Side-chain replacements in a minibinder against YajD

The target is YajD, a putative HNH nuclease from Bacillaceae; the sequence used here may represent a single domain of the protein.

Target sequence: MAILKRDEYQCRECRRYGKATQADMVHHVYPMETHPKLAFNNDNLISLCNRCHEKMHNRFDRGFTDKGKEWMDRLADKLIPPT

Starting design, a 94-residue minibinder: MSEEKLDKMIDFAIEMKRENPDFEVYAEEVGNEGVVTFGIYSSGRIAAYITVSLSNKGKVKVKVKGSKKEKEVYEEAKEKAEYFKERLEEKLRQ

The site on the target combines strand residues (D24, M25, V26, H28, L45), helical residues (A2, I3, P36, K37, A39, N42, H53) and loop residues (M1, M32, E33, F40). In the starting design, the binder's first helix lies against target M32, E33, P36, K37, A39 and F40. Its first strand runs past target M25 and V26, hydrogen bonds through the backbone to target H28 and N42, and reaches the target's N-terminus. Binder Y49, on the third strand, contacts target M1 and D24.

Every structure, gain, loss and neutral result described here is a computational estimate, not a measurement. Each mutant is made from, and compared with, the best design up to that point, called the parent sequence.

Mutant 1. A13I leaves predicted binding about the same. In the first helix, binder A13 rests against target M32, and the larger isoleucine keeps that contact while also reaching target F40. Elsewhere, binder K17 gains a salt bridge with target E33, and binder Y26 loses contact with target M25. The extra nonpolar bulk appears to fit but brings no net benefit, and the parent sequence is retained.

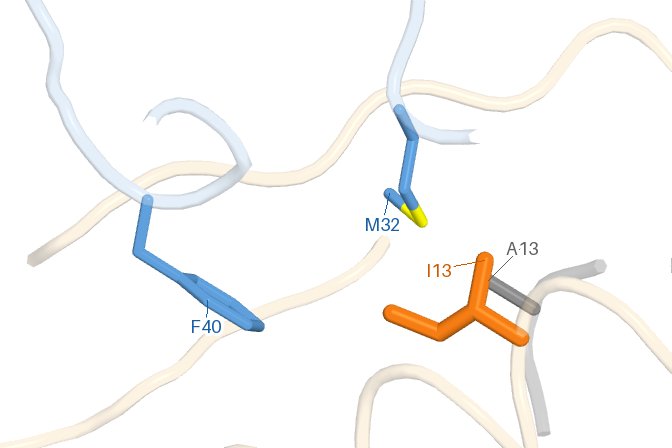
A13I beside target M32 and F40, with the old side chain in gray, the new one in orange and target residues in blue. The close-ups each come from a single predicted structure, whose polar contacts are dashed; only those that persist from model to model count as bonds in the text.

Mutant 2. With E24S and E28I, the modelled interaction gets much weaker. Both positions lie on the first strand. In the parent sequence, binder E24 lies against target M25 and H53, while binder E28 touches target I3 and hydrogen bonds to the backbone of target M1, A2 and I3. Serine has less reach than glutamate, and an isoleucine side chain cannot accept hydrogen bonds. Either could matter, but the mutant cannot be placed reliably on the target, so its contacts are unknown. Neither replacement is kept.

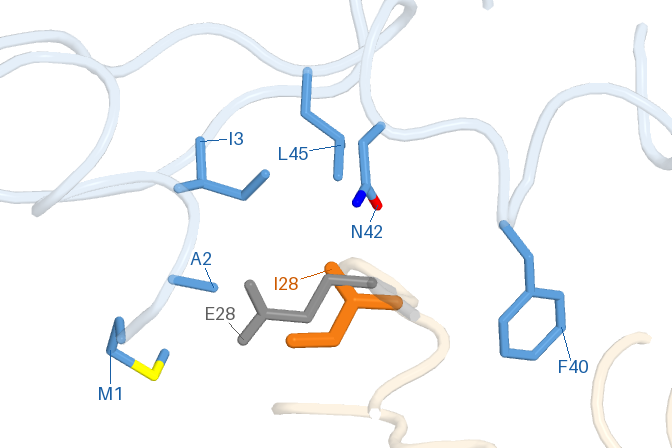
E28I shown with target M1, A2, I3, F40, N42 and L45.

Mutant 3. A27M with R45F performs on a par with the parent sequence in silico. Binder A27, on the first strand, forms a backbone hydrogen bond to target H28 and touches target F40. Methionine contacts target H28, M32, A39 and F40, but the hydrogen bond is no longer seen. Binder V25 gains contact with target M32 as binder I10 loses it. On the third strand, binder R45 only grazes target N50, and phenylalanine finds no stable partner. Added packing may be offset by the lost hydrogen bond, and the pair is not adopted.

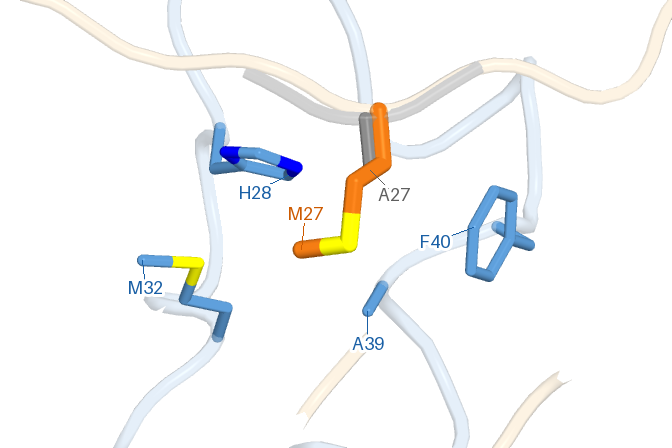
A27M among target H28, M32, A39 and F40.

Mutant 4. I10F and A27H together are predicted to impair binding severely. In the parent sequence, binder I10 on the first helix sits against target M32, P36, A39 and F40, and binder A27 meets the same patch at F40. No dependable bound structure emerges for the mutant. Methionine was tolerated at position 27, so size alone is an incomplete explanation; two rigid rings may be harder to accommodate here than one flexible chain. Both replacements are discarded.

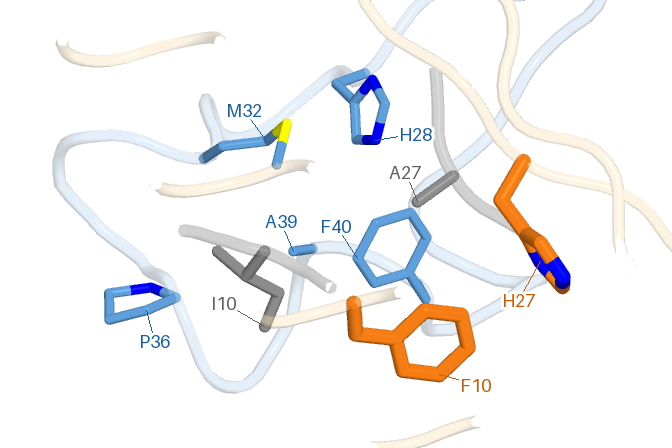
I10F and A27H with target H28, M32, P36, A39 and F40.

Mutant 5. G34L outperforms the parent sequence in silico. Binder G34, on the second strand, hardly reaches target F40, whereas leucine packs against the ring. Covering more of this aromatic side chain with a nonpolar group is a likely source of the gain. Other contacts shift too: binder K17 now touches target E33 and forms a salt bridge with it, binder E24 hydrogen bonds to target H53, and binder I10 loses target M32. This mutant becomes the parent sequence.

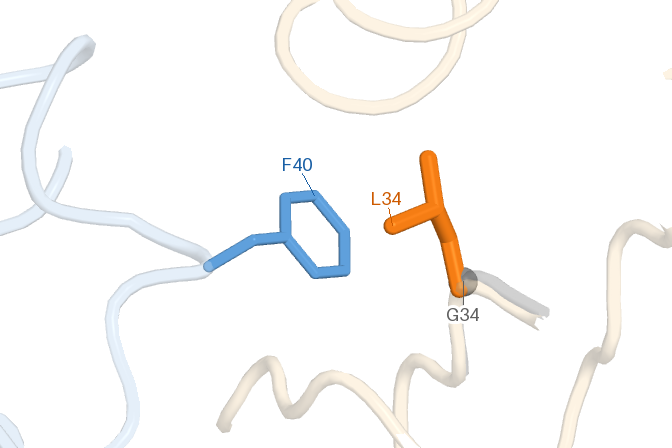
G34L next to target F40.

Mutant 6. E28G with V36P underperforms by a wide margin in silico. In the parent sequence, binder E28 hydrogen bonds to the backbone of target A2 and I3, and binder V36, on the second strand, contacts target F40. Glycine removes the carboxylate, and proline lacks the backbone NH used in strand pairing, so the binder's own sheet may suffer as well. The mutant's position on the target is too uncertain to separate these effects, and it is set aside.

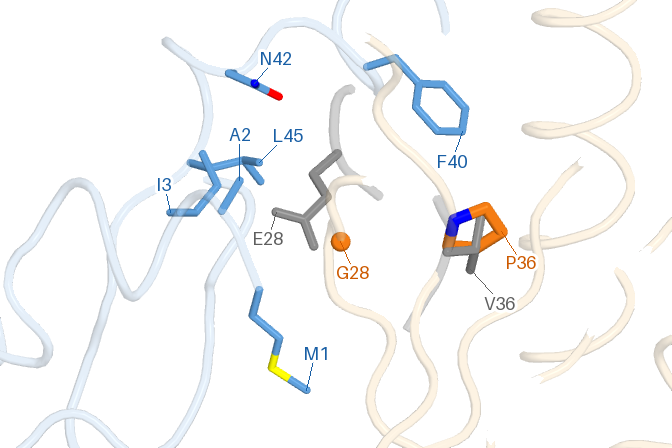
E28G and V36P, with the mutant laid onto the earlier design's pose, near target M1, A2, I3, F40, N42 and L45.

Mutant 7. I10T is predicted to improve binding. Binder I10 contacts target P36, A39 and F40, and threonine keeps P36 and A39 while giving up F40. The contacts do not explain the gain. One possibility is that a smaller, more polar residue suits this position once binder L34 also covers target F40. The replacement is carried forward.

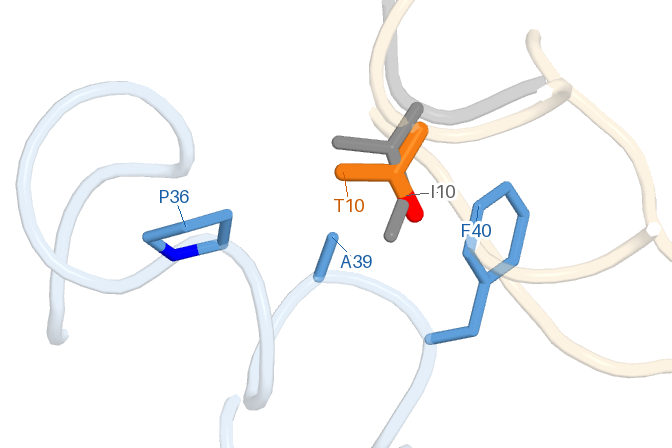
I10T facing target P36, A39 and F40.

Mutant 8. The modelled interaction becomes far weaker with A13F and V36Y. Binder F13 still contacts target M32, and binder Y36 still contacts target F40, so neither ring finds a new partner. Around them, binder T10 trades target P36 for M32, I14 loses target M32, K17 no longer packs against target E33, and E28 adds contact with target M1 and A2. The pattern suggests that the added bulk displaces the first helix, though neither replacement can be singled out. The parent sequence stands.

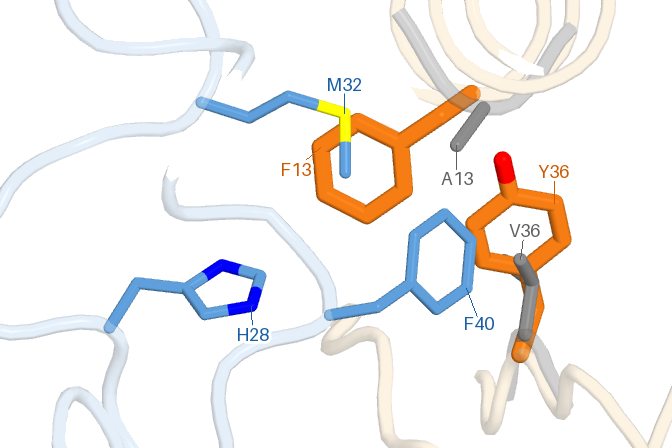
A13F and V36Y with target H28, M32 and F40.

Mutant 9. Y26E combined with A27G is predicted to impair binding sharply. In the parent sequence, binder Y26 lies on target V26, next to the backbone hydrogen bond between binder A27 and target H28. Glutamate puts a charge where a ring met a nonpolar side chain. Glycine removes the methyl group near target F40 and tends to destabilize strands. These explanations are tentative because the mutant has no reliable docked position, and it is not pursued.

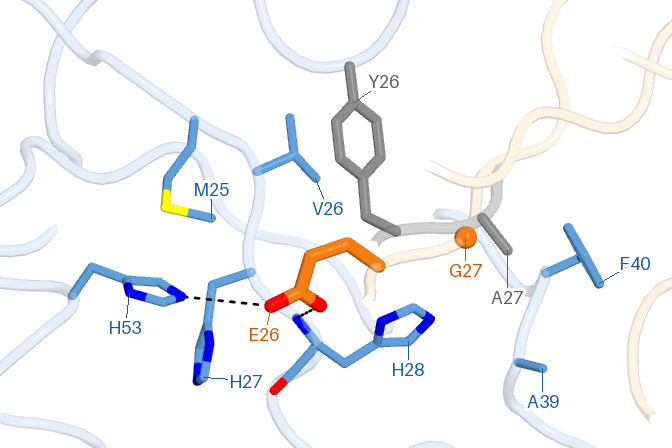
Y26E and A27G with target M25, V26, H27, H28, A39, F40 and H53.

Mutant 10. With Y26F and E29R, the modelled interaction gets stronger. Binder F26 keeps the tyrosine's contact with target V26 and adds target M1, which binder Y49 now also touches. Binder R29 makes the same backbone hydrogen bond to target N42 as the glutamate did. A ring without a hydroxyl may suit the nonpolar M1 and V26 surface, but the charge reversal could also contribute. Both replacements enter the parent sequence.

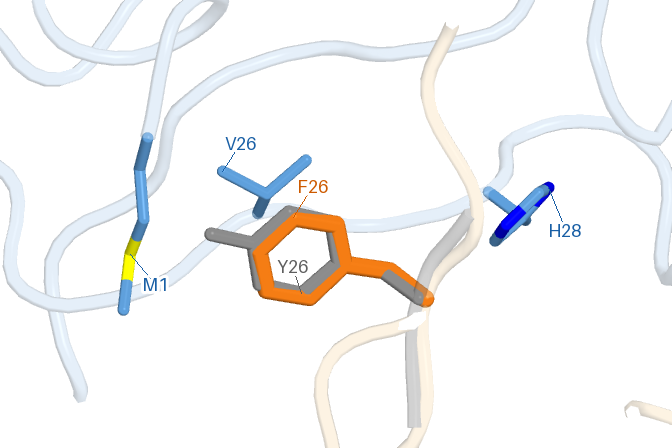
Y26F beside target M1, V26 and H28.

Mutant 11. T10V with V35F underperforms in silico. Binder T10 contacts target P36, and valine, similar in shape but nonpolar, adds target F40. On the second strand, position 35 only brushes target F40 with either side chain. Binder R29 gains target F40 and binder I46 gains target M25, but binder V36 loses F40, and binder K17 loses its packing and salt bridge with target E33. These losses may outweigh the gains, although their cause is not isolated. The pair is dropped.

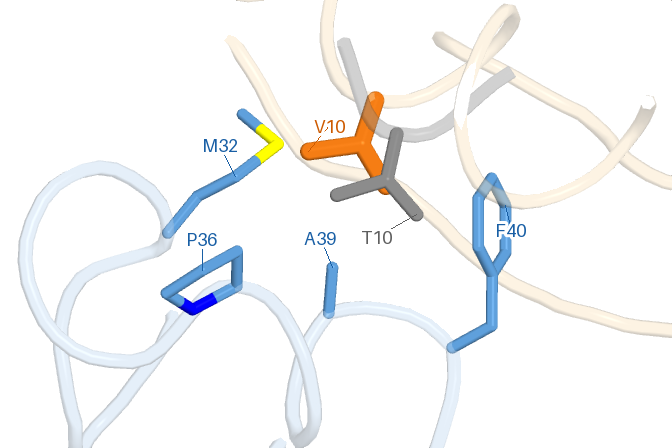
T10V with target M32, P36, A39 and F40.

Mutant 12. K17R and E28W are together predicted to impair binding. Binder K17, in the first helix, forms a salt bridge with target E33; arginine keeps the charge but scarcely contacts that residue. Binder W28 lies against target M1, A2, I3 and L45, without the glutamate's hydrogen bonds to the A2 and I3 backbone. Broader nonpolar contact apparently fails to make up for the polar interactions lost at the two positions. The parent sequence is unchanged.

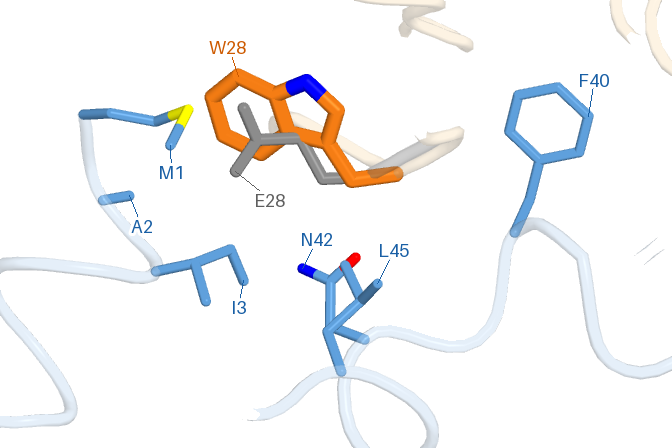
E28W among target M1, A2, I3, F40, N42 and L45.

Mutant 13. T10I with E28G greatly underperforms the parent sequence in silico. Binder I10 adds target F40 to the P36 contact, while binder G28 loses the hydrogen bonds and packing at the target's N-terminus and only skims target A39, F40, N42 and L45. Binder R29 gains a hydrogen bond to the backbone of target F40, and binder A13 loses target M32. T10I reverses an earlier gain, so the loss cannot be assigned to glycine alone, although it fits the other mutants lacking E28. Neither replacement is retained.

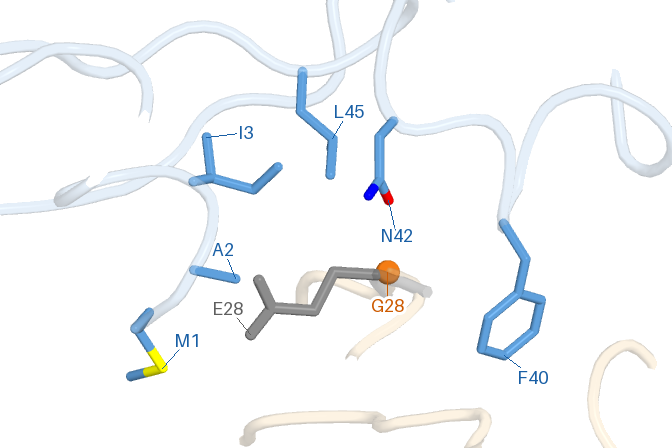
E28G shown with target M1, A2, I3, F40, N42 and L45.

Mutant 14. L6V with Y49R is predicted to improve binding. In the first helix, shortening binder L6 to valine nearly removes its contact with target F40. Binder R49 keeps the tyrosine's contact with target M1 and restores a hydrogen bond to the backbone of target D24, seen in the starting design but absent from the parent sequence. Arginine suits both roles, with an aliphatic stem and a hydrogen-bond-donating tip. Binder T10 also regains target A39, and binder E24 regains target M25. The individual contributions are unresolved, and both replacements are carried forward.

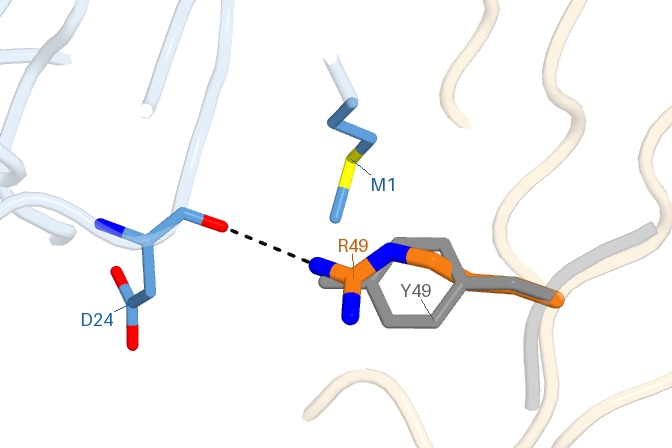
Y49R beside target M1 and D24.

Mutant 15. K63S and E79R leave the modelled interaction essentially unchanged. Binder position 63 is on the fourth strand and position 79 is on the second helix. Neither makes lasting contact with the target before or after replacement, which probably explains the neutral result. The parent sequence is kept.

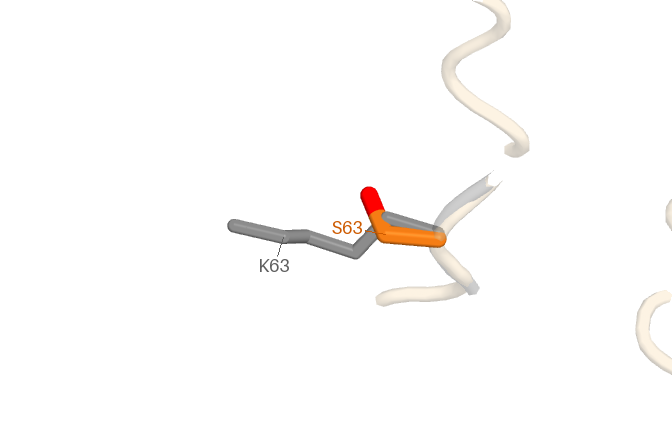
K63S, with no target residue close enough to be drawn.

Mutant 16. K65R has no appreciable effect on predicted binding. This fourth-strand binder position keeps its positive charge, and neither side chain engages the target consistently. The replacement is not adopted.

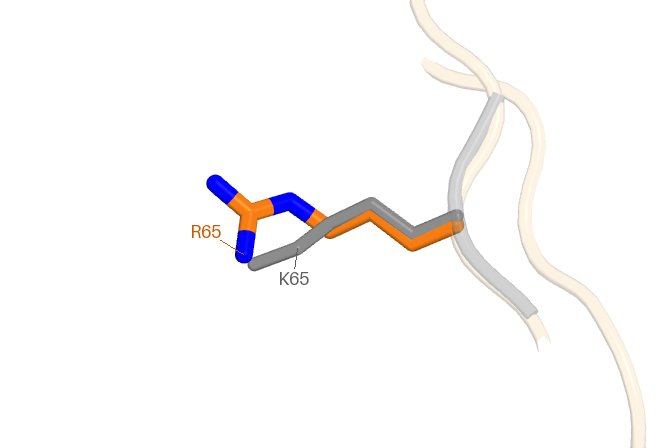
K65R, with no target residue near enough to be shown.

The best design overall is mutant 14, which carries L6V, I10T, Y26F, E29R, G34L and Y49R. It far outperforms the starting design in silico, and its interface is predicted with confidence.

Final sequence: MSEEKVDKMTDFAIEMKRENPDFEVFAERVGNELVVTFGIYSSGRIAARITVSLSNKGKVKVKVKGSKKEKEVYEEAKEKAEYFKERLEEKLRQ

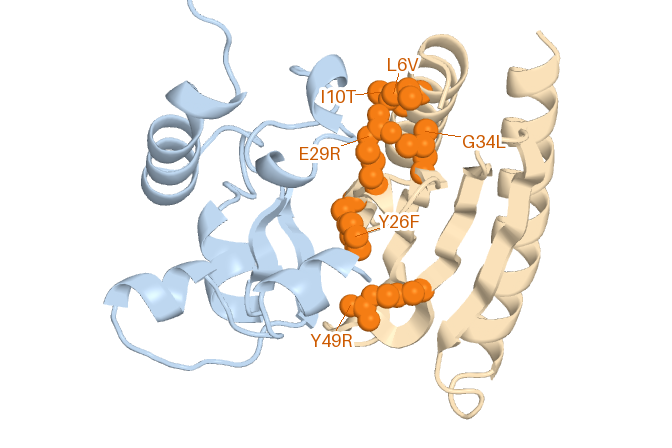
The whole final complex, with the target in pale blue, the binder in pale orange and the side chains that differ from the start as orange spheres.

For this target, the predictions favor a binder strand that hydrogen bonds through the backbone to target H28 and N42, here from positions 27 and 29. Along it, they favor an aromatic ring at 26 against target M1 and V26, glutamate at 24 against target M25 and H53, and glutamate at 28 to accept hydrogen bonds from the target's N-terminal backbone. Every mutant lacking E28 fares worse, though each also carries a second replacement.

Around target M32 and F40, the predictions favor moderately sized nonpolar side chains, such as binder M9, A13, I14, V25, L34 and V36, with threonine at 10 facing target P36 and A39. Polar contacts complete the modelled interface: binder E3 with target K37, K17 with target E33, and R49 with the backbone of target D24. The changes to avoid, all tested in pairs, are added rings at 10 and 27 or at 13 and 36, glycine or proline in the contacting strands, and a negative charge at 26. Replacements away from the site offer no predicted benefit.